# Changing a minibinder against a malic enzyme domain

The target is the malic enzyme NAD-binding domain-containing protein from Aliarcobacter butzleri.

Target sequence: MHDDQHGTAIITSAALMNASEMIDIKIEDMKIVVVGAGAAAIACSTMYKELGVKNLIMCDSKGVIHKGRTDLNKYKKEFITQTDITTMEEAFKDANMVLGLSKPGTFSQEHIKLMSEEPIVFTLANPTPELFPEEVFEVKPKAIVGTGRSDCPNQVNNVLGFPFIFRGALDVQARTK

Starting binder sequence: MRMTSREKGRKIVKVFSRRLSKEVLKEVAKRAREQVRKAVKDNPKNRLYRIVLNEIEIIEELL

Computed backbone of the complex, before any changes:
């Protein structure tokens, strides 16, 4: 049980470090929104903070985990925002990254529109991601998108590998040669 | 300026070792590798999955 949440945390930590280099923003300077407050979200967010993330805003099913919340367990209390932000729209505004560990429909294209120009969008909900990569690209064509699905039924994961994952990996190979 | 895959692996091991024993971290890394291998197999054109797989394999070497 703990192993699955930390396995997700290892994978997303490796992916975070690579994605931050691709968009040229130091991890310490990133604004990260985590949508989901289950065991995996807590584990990932804890490790992100240990890796140097300073600006992380967590949301559960009732929205932003802010100081006015009275319904928080001890794990969520560690992620009460230090700012006056109380809405998901405020959380997403100019965010560099969203880590989705929740369910379809917990955030929308309208939230993605509020993010930075080159956002990192990890939609890791299973079995269905919160948004499909093509929905993200419709509003943020420069996004770096990752999903938790290894068996996505369309070629979107392959297309993601083509637009920016392939571009990133192929561009690195071309630039280093 | 950019970290090598081995430097990234060392940092991840350092951070996770504060919370997990070596034995637990080895098992977690093995399971992470298995998940990412499945993603690579199912999405062979996805270079990010291959990069992440390589880094997890390095993490396993360091443990």
């Amino acid at each position: 049980m703990h192993d699955d949440q930390h396995g997700t945390a290892i994978i997303t930590s490796a992916a975070l470090m690579n994605a931050s280099e691709m968009i040229d923003i130091k991890i310490e300077d990133m604004k990260i929104v985590v949508v989901g407050a289950g065991a995996a979200a807590i584990a990932c967010s804890t490790m992100y903070k240990e890796l140097g993330v300073k600006n992380l805003i967590m949301c559960d099913s009732k929205g932003v985990i802010h100081k006015g919340r009275t319904d928080l367990n001890k794990y969520k209390k560690e992620f009460i925002t230090q700012t006056d932000i109380t809405t998901m729209e405020e959380a997403f505004k100019d965010a560099n990254m969203v880590l989705g560990l929740s369910k379809p429909g917990t955030f929308s294209q309208e939230h993605i529109k509020l993010m930075s120009e080159e956002p990192i969008v990890f939609t890791l909900a299973n079995p269905t991601p919160e948004l499909f990569p093509e929905e993200v690209f419709e509003v943020k064509p420069k996004a770096i998108v990752g999903t938790g699905r290894s068996d996505c039924p369309n070629q979107v994961n392959n297309v993601l590998g083509f637009p920016f994952i392939f571009r990133g990996a192929l561009d690195v190979q071309a630039r280093t040669k | 300026m950019r970290m090598t895959s081995r430097e990234k692996g060392r940092k991840i091991v350092k951070v996770f070792s504060r919370r997990l024993s070596k034995e637990v971290l080895k098992e977690v890394a093995k399971r992470a590798r298995e998940q990412v291998r499945k993603a690579v197999k199912d999405n062979p054109k996805n270079r990010l999955y291959r990069i992440v797989l390589n880094e997890i394999e390095i993490i396993e070497e360091l443990l």

All structures and binding effects described here are computed predictions, not experimental measurements.

## Round 1: Arg2Lys

Problem: The starting design is the first incumbent. Its loop residue Arg2 rests against target Glu21. What does lysine do here?

Solution: Predicted binding is essentially unchanged, so the incumbent stays. Lys2 only grazes Glu21 but keeps the positive charge, which may make the two side chains interchangeable.

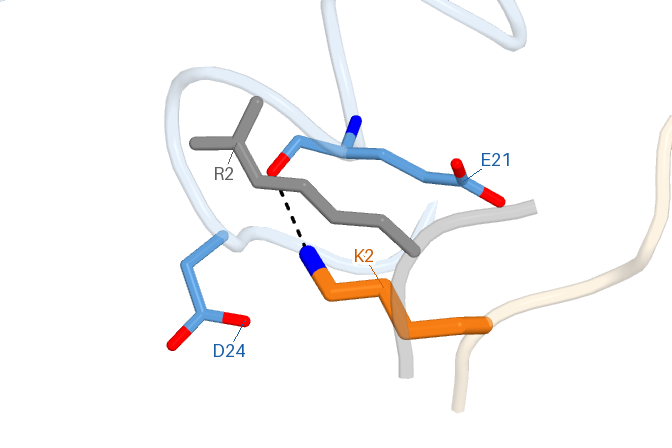
Arg2Lys near target Glu21 and Asp24, with the old side chain gray, the new one orange and target residues blue. Each close-up shows one of several predicted models, with close polar atoms joined by dashes; a bond that most other predictions lack is treated as absent in the text.

## Round 2: Leu48Arg

Problem: Leu48, in the binder's third helix, lightly touches target Asn18. How does arginine fare?

Solution: The change is predicted to impair binding and is dropped. The variant cannot be placed reliably on the target. A long, charged side chain probably suits the largely nonpolar surface nearby poorly.

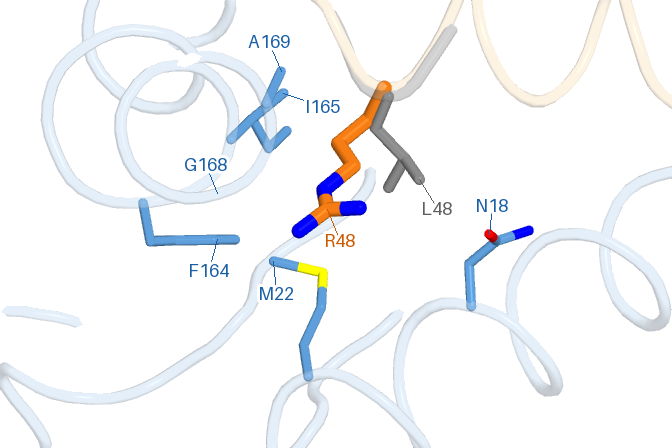
Leu48Arg, overlaid on the earlier design's pose, near target Asn18, Met22, Phe164 and Ile165.

## Round 3: Lys45Gly

Problem: Binder Lys45 lies in a loop and makes no lasting target contact. What happens without its side chain?

Solution: The predicted effect is neutral, and the incumbent stands. Gly45 makes no lasting contact either, suggesting that the lysine contributes little.

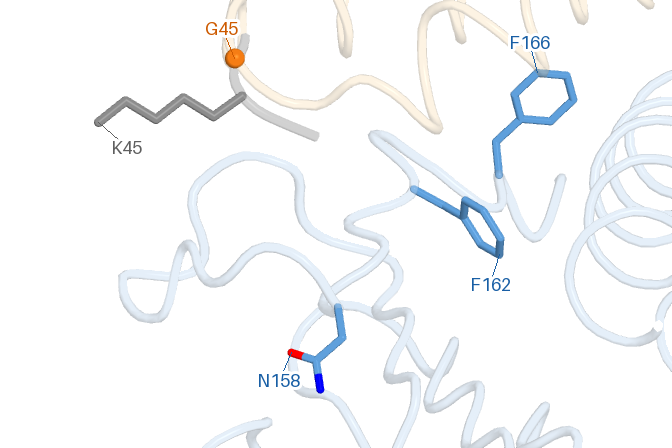
Lys45Gly near target Asn158, Phe162 and Phe166.

## Round 4: Val24Glu

Problem: Val24, in the binder's second helix, brushes target Asp3. What follows from introducing glutamate?

Solution: The variant is predicted to bind much more tightly and becomes the incumbent. Glu24 lies against target Met1, while binder Ile51, Glu55 and Ile59 gain contacts with target Asn18, Ala14 and Ile10, respectively. An acid near Asp3 is not an obvious match, so the benefit may come from better seating of the third helix.

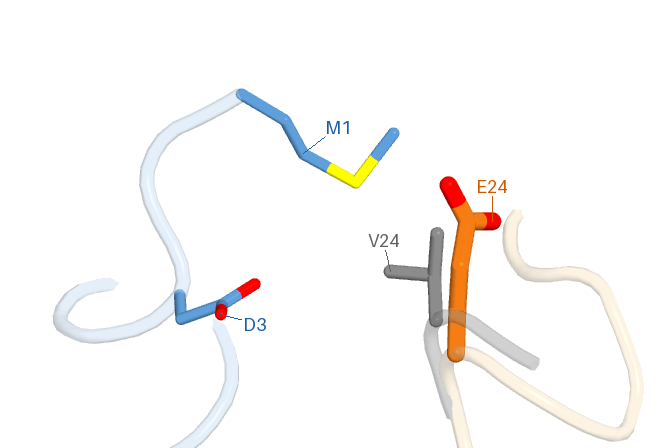
Val24Glu near target Met1 and Asp3.

## Round 5: Gln35Glu

Problem: In the incumbent, second-helix Gln35 sits against target Ile165. How does the similarly shaped glutamate compare?

Solution: The predicted effect is strongly negative, so Gln35 stays. Glu35 meets target Phe164 instead, and binder Lys8 loses its packing against target Asn18, though other contacts form. Placing a charge against these hydrophobic residues probably costs more than placing a neutral amide there.

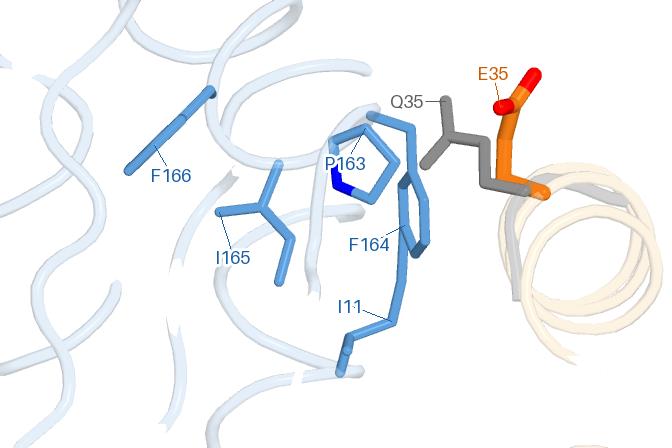
Gln35Glu near target Ile11, Phe164 and Ile165.

## Round 6: Leu25Val

Problem: Leu25, also in the binder's second helix, just reaches target Ile10. What does the shorter valine do?

Solution: The variant is predicted to bind more weakly and is set aside. Val25 has no stable target contact, although binder Arg2 and Ile12 gain some. Valine is less comfortable in helices than leucine, so the cost may lie partly within the binder.

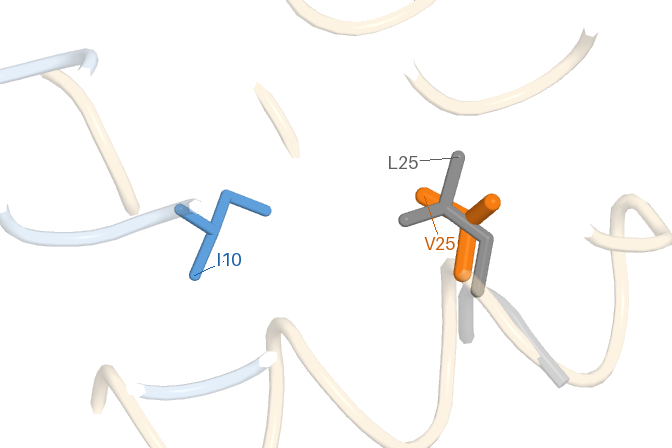
Leu25Val near target Ile10.

## Round 7: Phe16Tyr

Problem: Phe16, in the binder's first helix, nestles against target Ala9, Ile10 and Met47. What is the effect of adding a hydroxyl?

Solution: The change is predicted to impair binding greatly and is not kept. Tyr16 retains those neighbors and hydrogen-bonds to target His6, including its backbone. However, binder Val15 loses target Leu51, and binder Ile59 loses target Ile10. Accommodating the hydroxyl probably disturbs hydrophobic packing more than the new bonds repay.

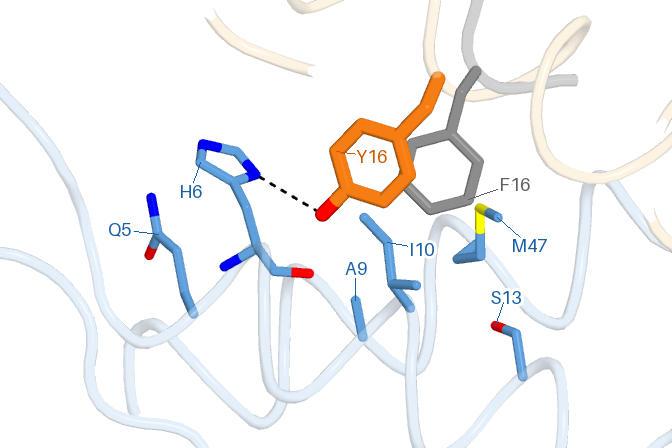
Phe16Tyr near target His6, Ala9, Ile10 and Met47.

## Round 8: Arg19Ala

Problem: First-helix Arg19 of the binder lies along target Met47 and forms a salt bridge with target Glu50. How does alanine fare?

Solution: This variant is predicted to bind far more weakly, and the incumbent holds. Ala19 only skims target His6 and Met47, and the salt bridge is gone. A methyl group seems too small to cover Met47, and it offers Glu50 no polar partner.

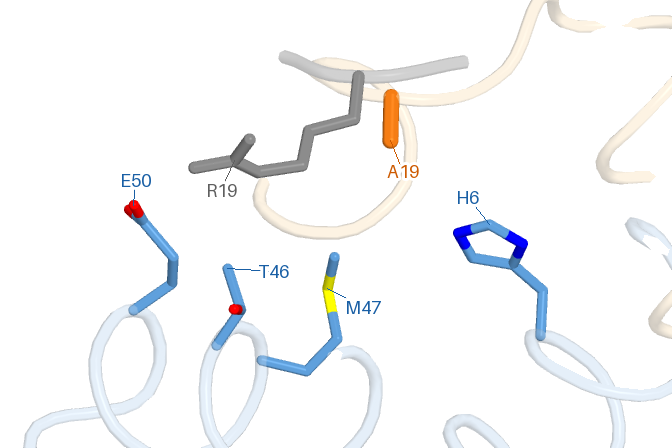
Arg19Ala near target His6, Met47 and Glu50.

## Round 9: Ala32Pro

Problem: Ala32, in the middle of the binder's second helix, contacts target Ile11. What does proline do?

Solution: The predicted effect is strongly negative, so alanine remains. Pro32 lies against target Gly7 instead, and binder Val28 and Ile59 both lose target Ile10, despite gains elsewhere. Proline cannot donate a backbone hydrogen bond and probably distorts this closely fitted helix.

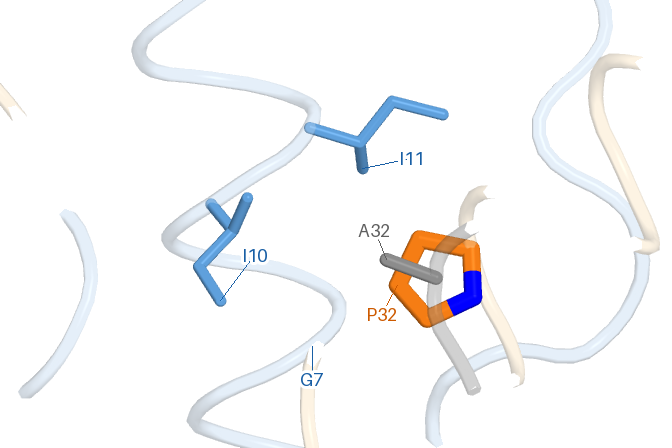
Ala32Pro near target Gly7, Ile10 and Ile11.

## Round 10: Glu24Phe

Problem: Binder Glu24 rests on target Met1. How does phenylalanine compare?

Solution: The change is predicted to impair binding severely and is discarded. No dependable binding arrangement emerges, so contacts cannot explain the result. Since glutamate also outperforms valine, this position near the start of a helix may prefer a polar or acidic residue.

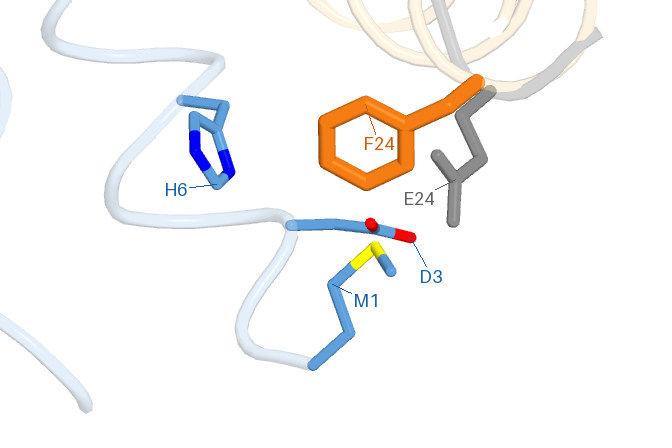
Glu24Phe, overlaid on the earlier design's pose, near target Met1, Asp3 and His6.

## Round 11: Val52Trp

Problem: Val52, in the binder's third helix, fits against target Ala14 and Ala15. What happens with tryptophan?

Solution: The variant is predicted to bind much more weakly, so Val52 stays. Its placement on the target becomes uncertain. The small target alanines let the helices approach closely, probably leaving no room for an indole ring.

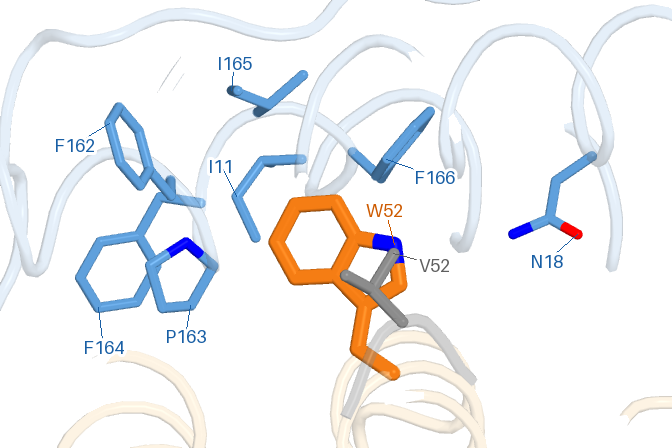
Val52Trp near target Ile11, Asn18 and Phe162 through Phe166.

## Round 12: Met1Ser

Problem: The binder's own Met1 makes glancing contact with target Glu21. What does serine do at this terminus?

Solution: The change is predicted to improve binding, giving a new incumbent. Ser1 has no persistent target contact, so the interface offers no clear explanation. A small polar residue may simply suit an exposed chain end.

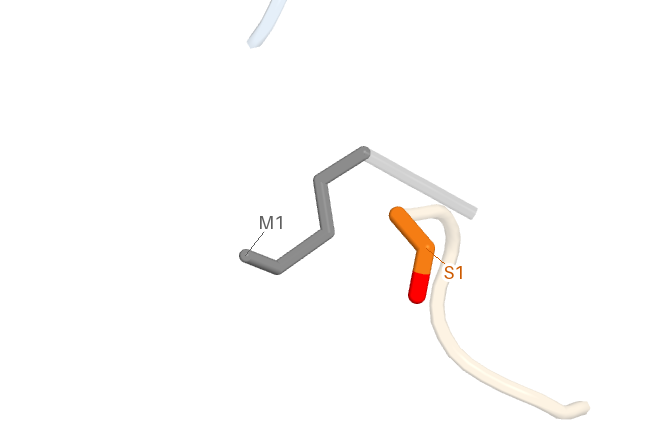
Met1Ser, with no target residue close enough to be drawn.

## Round 13: Ala32Trp

Problem: Binder Ala32 still contacts target Ile11. How does tryptophan fare in its place?

Solution: The predicted effect is strongly negative, and the change is dropped. The variant finds no reliable position on the target. Together with the proline result, this suggests that the site needs a residue that is both small and helix-friendly.

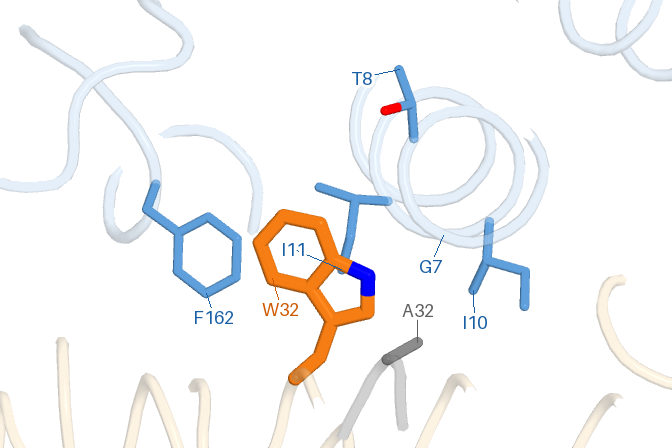
Ala32Trp near target Gly7, Ile10 and Ile11.

## Round 14: Leu25Val

Problem: Binder Leu25 lightly touches target Ile10. What does valine do now that the incumbent carries Ser1?

Solution: It is predicted to impair binding greatly, more than before, and leucine stays. Val25 again makes no stable contact. Binder Tyr49 gains target Leu160 and Gly161, but binder Leu48 loses target Phe122, and binder Glu55 loses its hydrogen bond to target Asn18. Leucine may help hold the binder's helices in register.

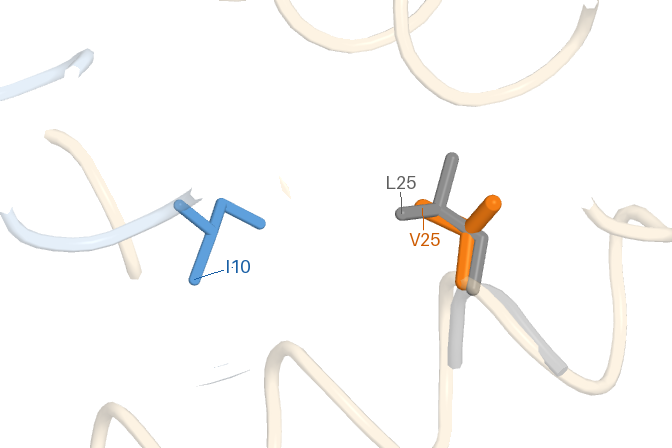
Leu25Val near target Ile10.

## Round 15: Asn46Glu

Problem: Asn46, in the loop before the binder's third helix, has no consistent target contact. What follows from making it glutamate?

Solution: The variant is predicted to bind far more weakly and is not kept. Glu46 has no consistent contact either, yet the binder shifts, again separating its Leu48 from target Phe122 and breaking its Glu55 bond to target Asn18. Asparagine may shape the turn that positions the third helix.

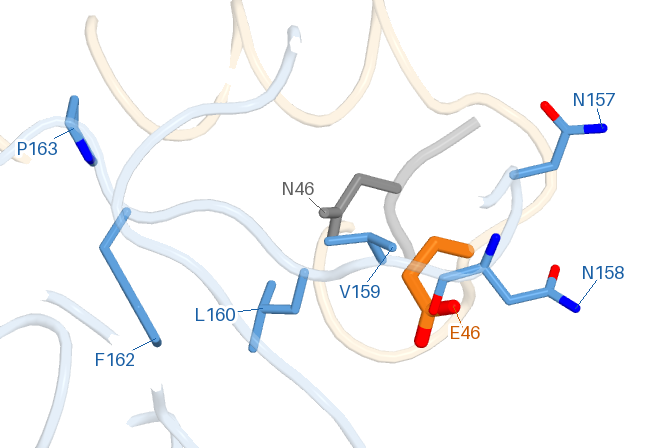
Asn46Glu near target Asn157, Asn158, Leu160 and Phe162.

## Round 16: Lys45Pro

Problem: Binder Lys45, in the same loop, remains without a lasting target partner. How does proline compare?

Solution: The predicted effect is negative, so the incumbent stands. Pro45 brushes target Asn157, while the hydrogen bond from binder Glu55 to target Asn18 disappears. Because glycine is tolerated here, proline's constrained backbone is a likelier cause than the missing charge.

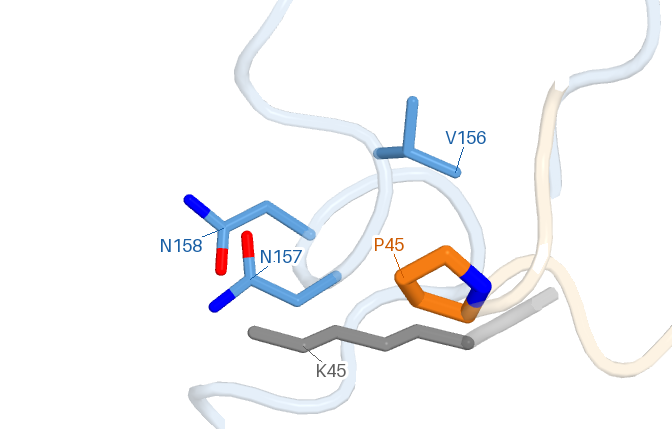
Lys45Pro near target Val156, Asn157 and Asn158.

## Round 17: Ser5Gln

Problem: Ser5, early in the binder's first helix, makes no regular contact with the target. What does glutamine do?

Solution: This variant is predicted to bind more tightly and takes over as the incumbent. Gln5 hydrogen-bonds to target Asn18, although binder Lys8 stops packing against that residue. The longer side chain probably spans a gap that serine cannot, pairing one amide with another.

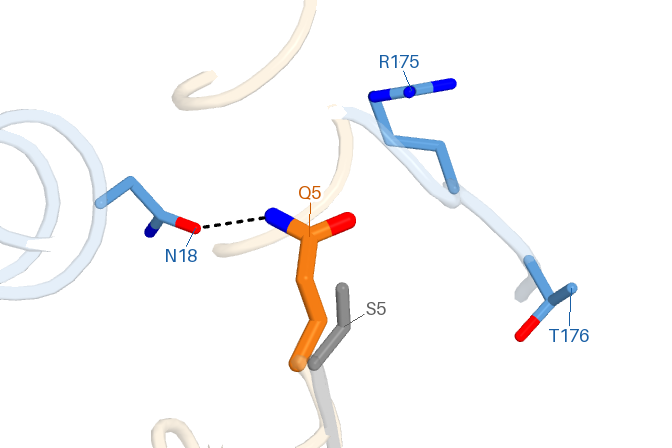
Ser5Gln near target Asn18, Arg175 and Thr176.

## Round 18: Arg2His, Arg19His and Lys45Gly

Problem: Binder Arg2 rests on target Glu21, binder Arg19 contacts target Met47 and salt-bridges to target Glu50, and binder Lys45 has no lasting partner. What do the three changes do together?

Solution: The predicted effect is positive, and all three enter the incumbent. His2 hydrogen-bonds to Glu21, and Gly45 grazes target Ile165. His19 lies against Met47 and Glu50 and hydrogen-bonds to the latter, so unlike alanine it offers both packing and a polar partner, which may explain why arginine can be spared. No single change can take the credit: Lys45Gly alone is neutral in the starting design, and neither histidine is tested separately.

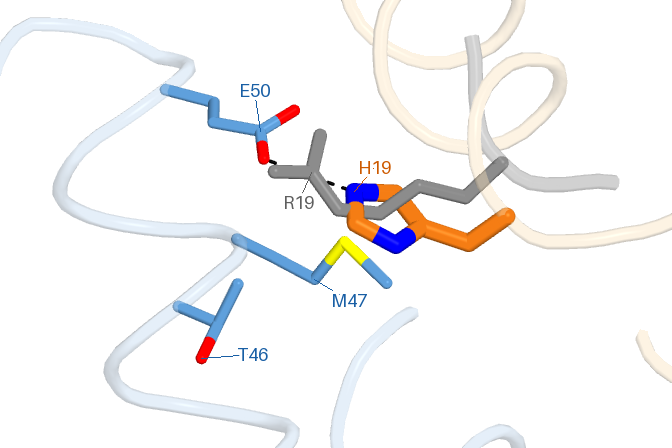
Arg19His near target Thr46, Met47 and Glu50.

## Round 19: Leu48Val

Problem: Binder Leu48 now sits among target Ala15, Ala19, Phe122 and Ile144. How does valine fare?

Solution: The change is predicted to impair binding and is dropped. Val48 keeps Ile144 but trades the other neighbors for target Met22 and Phe166. With arginine also unfavorable, this pocket seems to need a nonpolar side chain of leucine's reach.

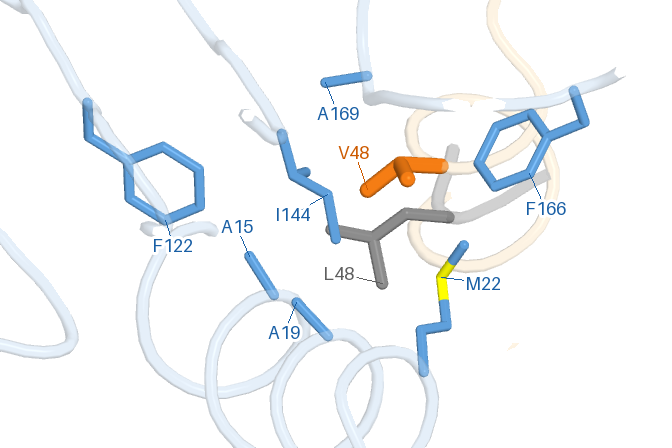
Leu48Val near target Ala15, Ala19, Met22, Phe122, Ile144 and Phe166.

## The resulting design

The best design overall is the incumbent from round 18, which is predicted to bind much more tightly than the start, with a confidently modelled interface. It carries Met1Ser, Arg2His, Ser5Gln, Arg19His, Val24Glu and Lys45Gly.

Final binder sequence: SHMTQREKGRKIVKVFSRHLSKEELKEVAKRAREQVRKAVKDNPGNRLYRIVLNEIEIIEELL

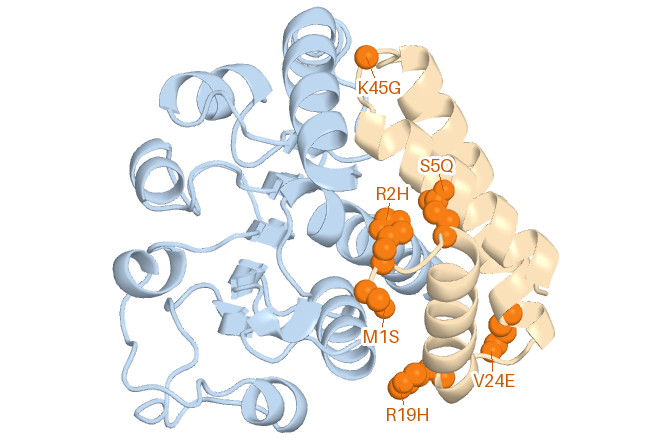
The whole final complex, with the target pale blue, the binder pale orange and side chains that differ from the start as orange spheres.

## What this target wants from a binder

The predictions favor closely fitted nonpolar side chains along the target's first helix. Binder Phe16 covers target Ala9, Ile10, Ser13 and Met47. Small residues suit binder positions 32 and 52, with alanine facing target Ile11 and valine facing target Ala14 and Ala15. Binder Leu48 reaches the pocket formed by target Ala15, Ala19, Phe122 and Ile144, and a neutral glutamine is preferred to glutamate at binder position 35.

Around this core, the predictions favor polar partners. Target Asn18 hydrogen-bonds with binder Gln5, Lys8 and Glu55. Target Glu21 pairs with binder His2 and Lys8, and target Glu50 with binder Arg18 and His19. Binder Ser1, Glu24, Leu25 and Asn46 are also favored, despite having little or no direct contact in the final model.

The predictions argue against bulk at binder positions 32 and 52, proline at 32 or 45, charge at 35 or 48, hydrophobic residues at 24, and trimming to valine at 25 or 48 or to alanine at 19. As tyrosine at 16 suggests, an added hydrogen bond is not worth having if it disrupts the surrounding packing.